# Fitting a nanobody to a Synechococcus DUF2808 protein

Target, a DUF2808 domain-containing protein from Synechococcus sp. (possibly one domain): MNVFRYMMIALLSLGLFPQPSFSKNLLPNIQEAYANPNSTGTVFSNYYILINIGHGNIEALSMTIPKKLGVINGISVIDEAGNKVEMSYTIDNYLVRLSFDKPVHQENLKIVLKSVKDSNINARSWFFYLSAKLRGESDFIPFGTARINTYD

Starting nanobody: QVQLQESGGGLVQAGGSLRLSCAASGGISDLYGMAWFRQAPGKAREFAAGILLVNGFTDYEDSVKGRFTISRDNAKNTMYLQMNSLKPEDTAVYYCAAADDVDNGGMPDSSVYDYWGKGTQVTVSS

Computed backbone of the complex, before any changes:
């Protein structure tokens, strides 16, 4: 029964070819991420993650939330001009899902985590792990890690 | 207490492949992330690959991208590292690590991992 081993190895090798080497700007990429205000003494801050969409037609985004991050009081997506981009979201078990029912035509999007309550008073880095689902595809594919720093 | 046991290490020629396994047992329901670290003689332990358990998000050290693939079989509570196109520079003891939270310091930061295996030797001959 060595066929399954060879098939697994072949699939893993072949499956890797279309991911990193075939991005061709189909997946988004992270441009910038920050908090404003970025001071740990602030009761609430907005957290921003700027992404370039690439050439893909995104259907959804997935973002993991740090376990110790305080309450997030809403999520919006805006374009470079500050106009809202229509989307829906869910937050469950440290996982944010953003869904775009309509095609996204913007080149850049800013994900806004609204009024985040930082439960720690110390300076630290917050890590958010992002994946995208392109229209016509079944899976979310990791595309980057956002790092948001807060300061004393 | 989470316990981790590595297997699959050994001697392989450059260009060859190995598959490492890490079996996890104990209080594993609270784990957030798992990773492979490696330590060459006389060097610091370094991140090779990591995976988040909630959705399978993966990340890799630049030197192994495209060659190594991390995966997990949730039914067997086992994490794997498929290592292809091995180079002599990949020679190291490989450690499985697990954490309840990887957001403080990030996935590559060894200090965020609470549980460690004993390691398995990988030797790549030229």
């Amino acid at each position: 029964m060595n066929v399954f081993r060879y098939m697994m190895i072949a699939l893993l090798s072949l499956g890797l070819f279309p991911q990193p080497s075939f991005s061709k700007n189909l997946l988004p990429n992270i441009q910038e991420a920050y908090a404003n205000p970025n001071s740990t003494g602030t009761v609430f801050s907005n957290y921003y993650i700027l992404i370039n969409i690439g050439h893909g037609n995104i259907e959804a985004l997935s973002m993991t939330i740090p376990k110790k991050l305080g309450v997030i009081n809403g999520i919006s997506v805006i374009d470079e001009a500050g106009n809202k981009v229509e989307m829906s979201y869910t937050i469950d078990n440290y996982l944010v899902r953003l869904s775009f029912d309509k095609p996204v035509h913007q080149e850049n999007l800013k994900i806004v985590l609204k009024s985040v309550k930082d439960s720690n008073i110390n300076a630290r880095s917050w890590f958010f792990y992002l994946s995208a689902k392109l229209r016509g595809e079944s899976d979310f594919i990791p595309f980057g890690t956002a790092r948001i720093n807060t300061y004393d | 207490q989470v316990q981790l046991q590595e297997s699959g290490g050994g001697l392989v020629q450059a260009g060859g492949s190995l598959r490492l396994s890490c079996a996890a047992s104990g209080g594993i329901s609270d784990l957030y992330g798992m990773a492979w670290f490696r330590q060459a003689p006389g060097k610091a332990r370094e991140f090779a690959a990591g995976i988040l358990l909630v959705n399978g998000f993966t990340d890799y050290e630049d030197s192994v991208k495209g060659r190594f693939t991390i995966s997990r079989d949730n039914a067997k509570n086992t994490m794997y590292l498929q290592m292809n196109s091995l180079k002599p520079e990949d020679t190291a003891v490989y450690y499985c690590a697990a954490a309840d939270d990887v957001d403080n310091g990030g996935m590559p930061d060894s200090s965020v991992y609470d549980y460690w295996g004993k390691g398995t030797q990988v030797t790549v001959s030229s």

The target site combines strands bearing Ser62, Thr64, Leu95, Arg124, Phe127 and Tyr129 with a loop bearing Lys67 and Lys68. Numbering runs sequentially along each chain, without an antibody scheme. All structures and binding effects are computed, not measured, and may be mistaken.

Each step makes replacements in the parent sequence, the best binder so far.

## CDR3 and the edge of CDR2

Step 1. What does G105Y do where Gly105 grazes target Phe127?

Result: Predicted binding is greatly reduced, with no reliable pose. There may be little room here for a ring.

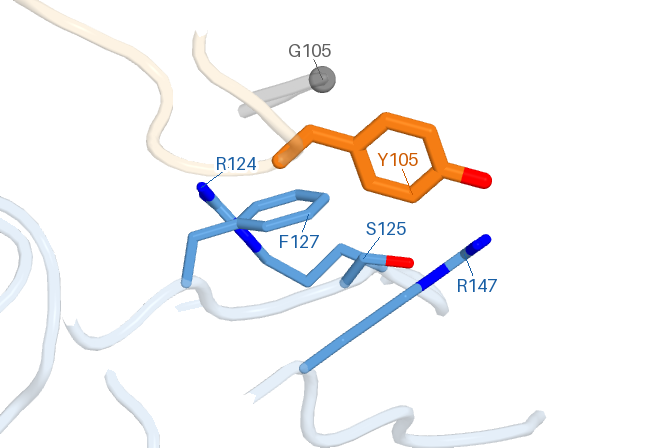
G105Y overlaid on the parent pose near target Arg124 and Phe127, with the old residue gray, the new orange and the target blue. The close-ups each come from a single predicted structure, whose polar contacts are dashed; the text goes by what most predictions agree on, which may be fewer bonds.

Step 2. Asp101 brushes target Lys67 and Lys68, and Gly105 brushes Phe127. What follows from D101Q + G105I?

Result: The variant scores far below the parent sequence and cannot be placed confidently. Bulk at 105 is again a suspect, as is losing an acid beside lysines.

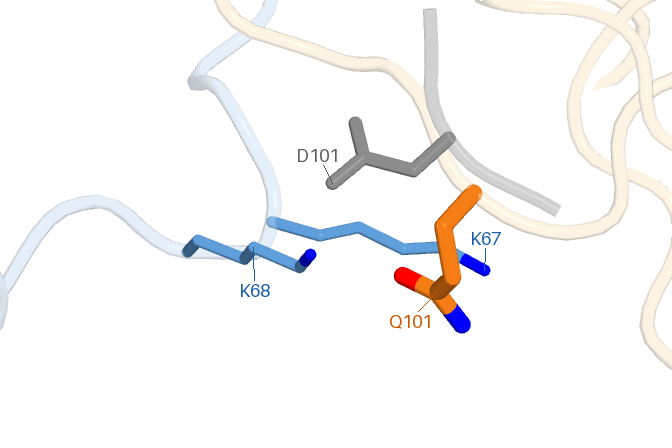
D101Q overlaid on the parent pose near target Lys67 and Lys68.

Step 3. Asn55 rests against target Leu95, and Asp100's backbone hydrogen-bonds to target Lys67. How does N55D + D100S fare?

Result: Computed binding goes up sharply, and this becomes the parent sequence. Both contacts persist, Asp55 adds hydrogen bonds to target Ser62 and Thr64, and binder Tyr32 meets Thr64. A carboxylate accepting bonds from hydroxyls could explain the gain, though neither replacement is tested alone.

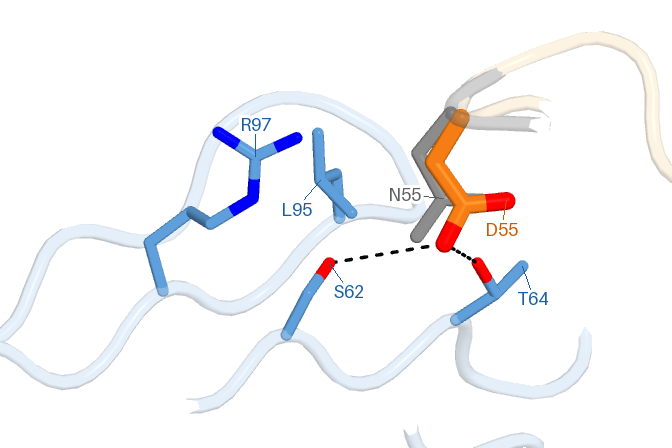
N55D beside target Ser62, Thr64 and Leu95.

## Around binder position 104

Step 4. Val54 lies against target Thr64, while Asn104 hydrogen-bonds to target Ser125's backbone. What about V54I + N104R?

Result: The design is predicted to bind much worse, and its placement is uncertain. Arginine may be repelled by target Arg124, or isoleucine may crowd Thr64.

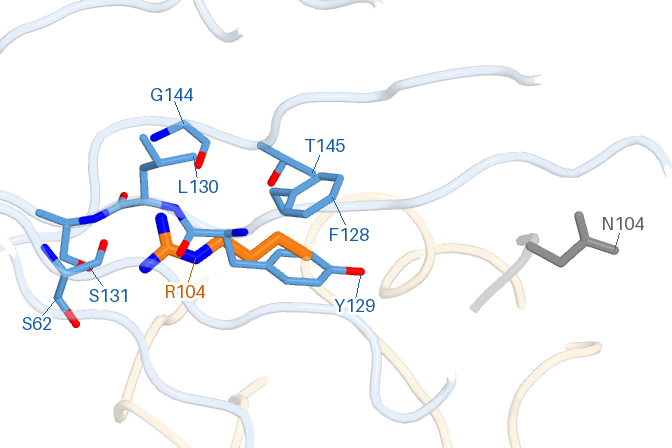
N104R overlaid on the parent pose, with target Tyr129, Leu130 and Ser131.

Step 5. Ser100 bonds to target Lys67, and Asn104 to target Ser125. What does S100D + N104Q change?

Result: The modelled interface deteriorates badly. The pose shifts, and neither new residue holds a steady contact. Since the starting design accommodates Asp100, glutamine's extra length may contribute.

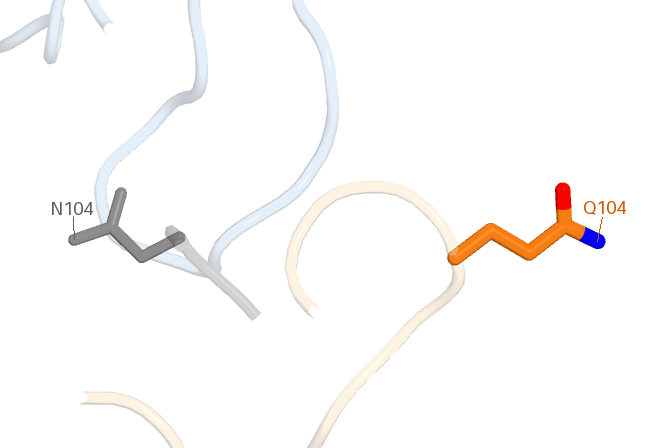
N104Q, with the old binder overlaid on the new pose and no target residue nearby.

Step 6. Met107 lies against target Tyr129 and bonds to it through its backbone. With Asn104 holding target Ser125, how does N104Q + M107E compare?

Result: Computed binding drops steeply, leaving no dependable pose. Glutamate probably suits the aromatic ring less than methionine does, but Gln104 may share the blame.

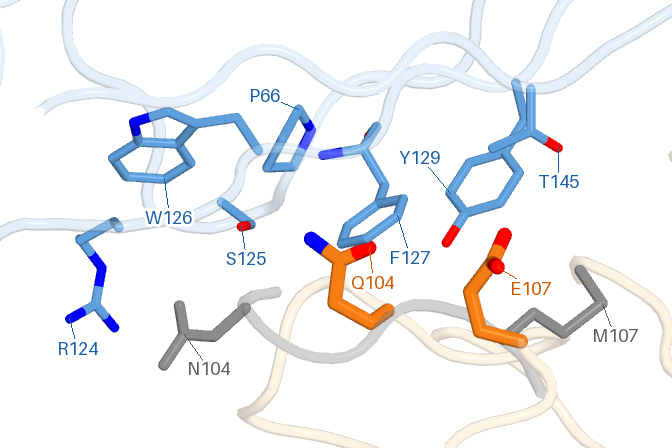
N104Q + M107E overlaid on the parent pose near target Ser125 and Tyr129.

Step 7. What happens with N104G + G106S, where Asn104 bonds to target Ser125 and Gly106 skims target Phe127 and Tyr129?

Result: It scores far below the parent sequence. Ser106 meets Phe127 and binder Asp103 meets target Lys68, but the Ser125 bond disappears, as does binder Met107's bond to Tyr129. The added packing apparently cannot repay those losses.

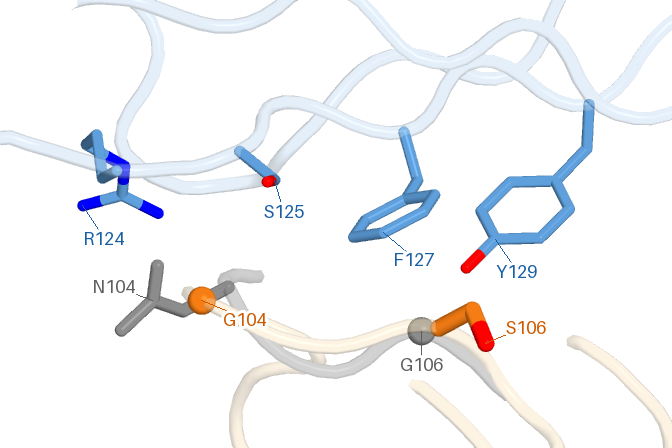
N104G + G106S beside target Ser125, Phe127 and Tyr129.

## CDR2 and CDR3 along the strands

Step 8. Asp55 bonds to target Ser62 and Thr64; Phe57 covers target Tyr129, Leu130, Pro142 and Gly144. What comes of D55P + F57Y?

Result: Predicted binding falls heavily, and no convincing pose emerges. Proline cannot make aspartate's side-chain bonds, and tyrosine's hydroxyl may fit poorly in a largely nonpolar patch.

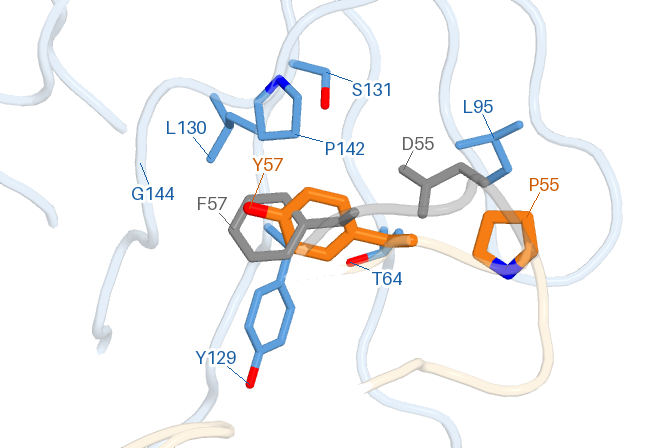
D55P + F57Y with target Thr64, Tyr129 and Pro142.

Step 9. Leu52 contacts target Thr64 and Tyr129, and Asn104 still holds target Ser125. How does L52I + N104D do?

Result: Predicted binding is improved, and both replacements enter the parent sequence. Ile52 keeps the same partners, while Asp104 only grazes target Arg124, Ser125 and Phe127. Binder Tyr32 and Val54 gain packing against target Tyr129 and Tyr94, respectively. That closer fit or attraction to Arg124 could be responsible.

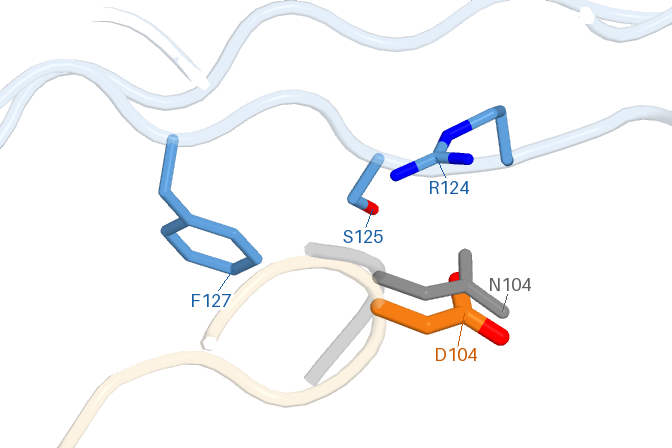
N104D beside target Arg124, Ser125 and Phe127.

Step 10. Asp103 forms a salt bridge with target Arg124, which Asp104 lightly touches. What is the effect of D103Y + D104S?

Result: Computed binding goes down. Tyr103 contacts target Lys68 and Trp126, Ser104 pairs backbones with target Ser125, and binder Asp101 gains bonds to the lysine loop. Removing the acids beside Arg124 seems to outweigh all this.

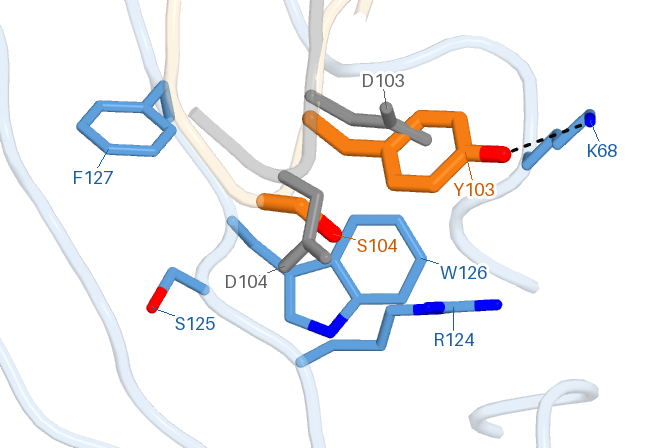
D103Y + D104S with target Lys68, Arg124 and Trp126.

Step 11. Val102 just reaches target Phe127 and Tyr129. What does V102T do?

Result: The modelled interface improves, and Thr102 joins the parent sequence. Similar in size to valine, it adds a hydrogen bond to Tyr129, the likely benefit. Binder Asp30 also gains a salt bridge with target Lys67, and binder Asp103 meets target Trp126.

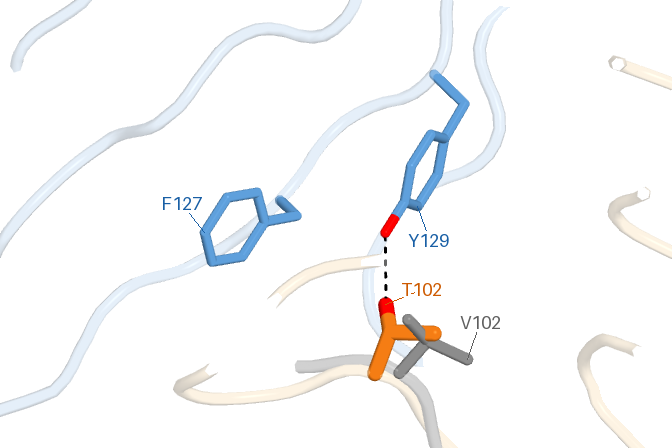
V102T beside target Phe127 and Tyr129.

## The basic residues and the Tyr129 patch

Step 12. Asp30 pairs with target Lys67, and Phe57 covers the patch around target Tyr129. How does D30Y + F57I fare?

Result: It is predicted to bind far worse and lacks a trustworthy pose. Losing the charge pair, the broad ring or both could explain this.

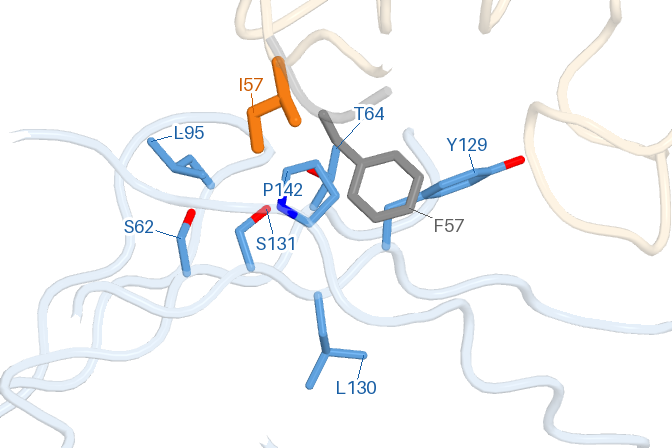
F57I with target Tyr129, Leu130 and Pro142.

Step 13. Asp104 now forms a salt bridge with target Arg124 and bonds to Ser125; Gly106 skims target Phe127 and Tyr129. What about D104A + G106Y?

Result: The modelled interface deteriorates severely. Ala104 sits against target Pro66 and Tyr106 against Phe127. Despite some new bonds elsewhere, binder Asp30 and Ser100 lose their respective salt bridge and hydrogen bond to target Lys67. Removing an anchor while adding bulk probably rearranges CDR3.

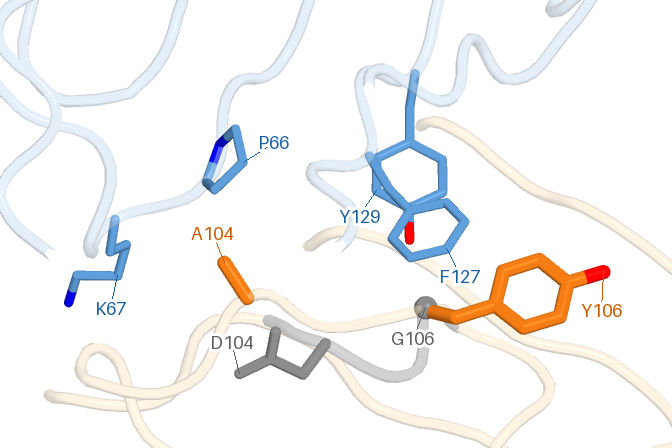
D104A + G106Y near target Pro66 and Phe127, with the old binder overlaid on the new pose.

Step 14. Ile52 and Met107 both lean on target Tyr129, with Ile52 also against target Thr64. What follows from I52W + M107Q?

Result: The variant scores far below the parent sequence, with its pose unresolved. Tryptophan may be too large, and glutamine too polar.

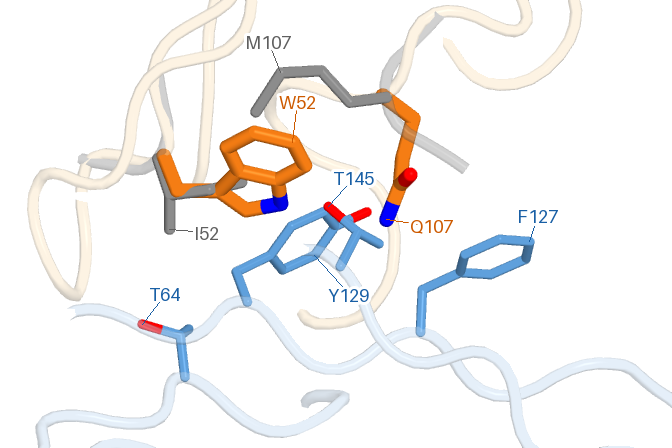
I52W + M107Q overlaid on the parent pose near target Thr64 and Tyr129.

Step 15. Asp30 pairs with target Lys67, while Val54 nestles among target Thr64, Tyr94 and Leu95. What does D30V + V54T change?

Result: Predicted binding is reduced. Val30 keeps a backbone bond to Lys67 but no salt bridge. Thr54 bonds to Thr64 but leaves Tyr94 and Leu95, and binder Met107 loses its bond to target Tyr129. The new hydrogen bond appears insufficient compensation.

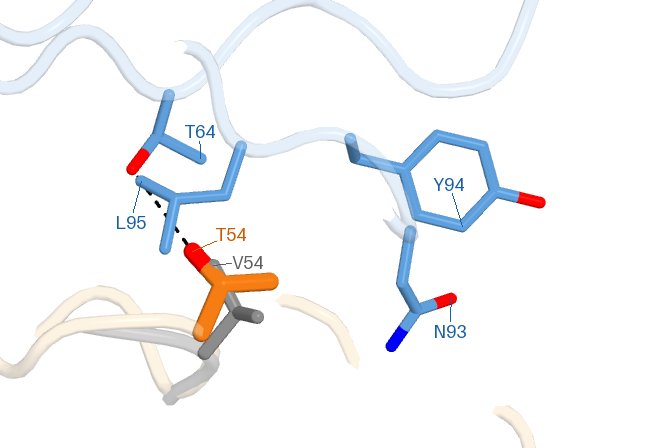
V54T beside target Thr64, Tyr94 and Leu95.

Step 16. Leu31 brushes target Tyr94; Asp103 pairs with target Arg124 and rests on Trp126. How does L31D + D103E compare?

Result: Computed binding plunges, and the binder cannot be placed reliably. Glutamate keeps the charge, so its length may matter, but the contacts cannot separate this from Asp31's effect.

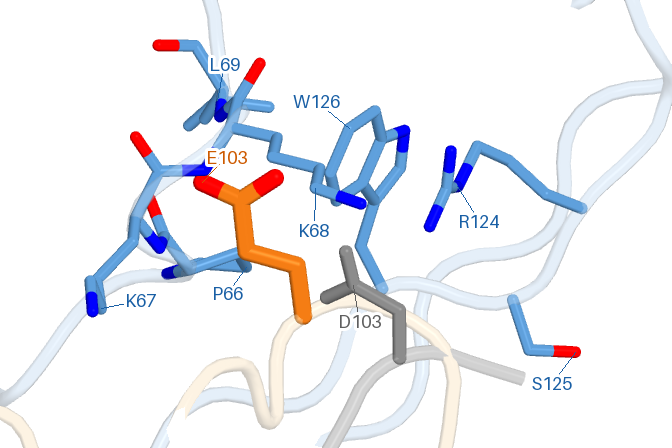
D103E overlaid on the parent pose near target Arg124 and Trp126.

## The whole interface

The best design carries L52I + N55D + D100S + V102T + N104D. Its interface is modelled confidently, and it is predicted to bind far better than the start.

Final sequence: QVQLQESGGGLVQAGGSLRLSCAASGGISDLYGMAWFRQAPGKAREFAAGIILVDGFTDYEDSVKGRFTISRDNAKNTMYLQMNSLKPEDTAVYYCAAASDTDDGGMPDSSVYDYWGKGTQVTVSS

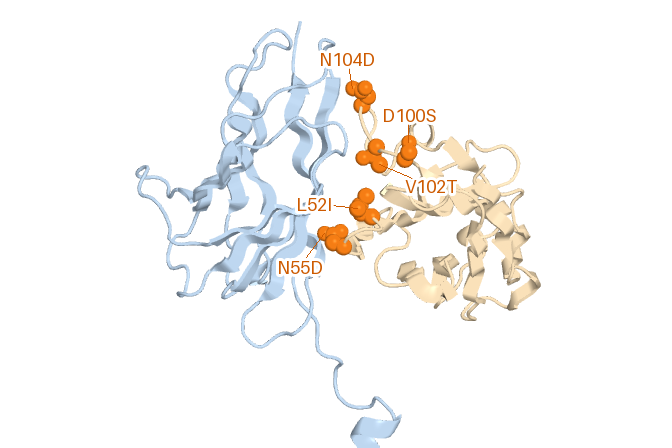
The final complex, with the target pale blue, the binder pale orange and changed side chains as orange spheres.

The predictions favor binder acids facing the target's basic residues: Asp30 at Lys67, Asp101 at Lys68, and Asp103 and Asp104 at Arg124. They also favor short polar side chains facing target hydroxyls, with binder Asp55 at Ser62 and Thr64, and binder Thr102 at Tyr129.

Packing around target Thr64, Tyr94 and Tyr129 comes from the binder's aromatic Tyr32 and Phe57 and its medium-sized nonpolar Ile52, Val54 and Met107.

On the binder, the predictions argue against enlarging Gly105 or Gly106, lengthening residues 103 or 104, removing the acids, or making residues 54 and 107 polar. Most of these cautions come from paired replacements, so the blame at any one position remains an inference.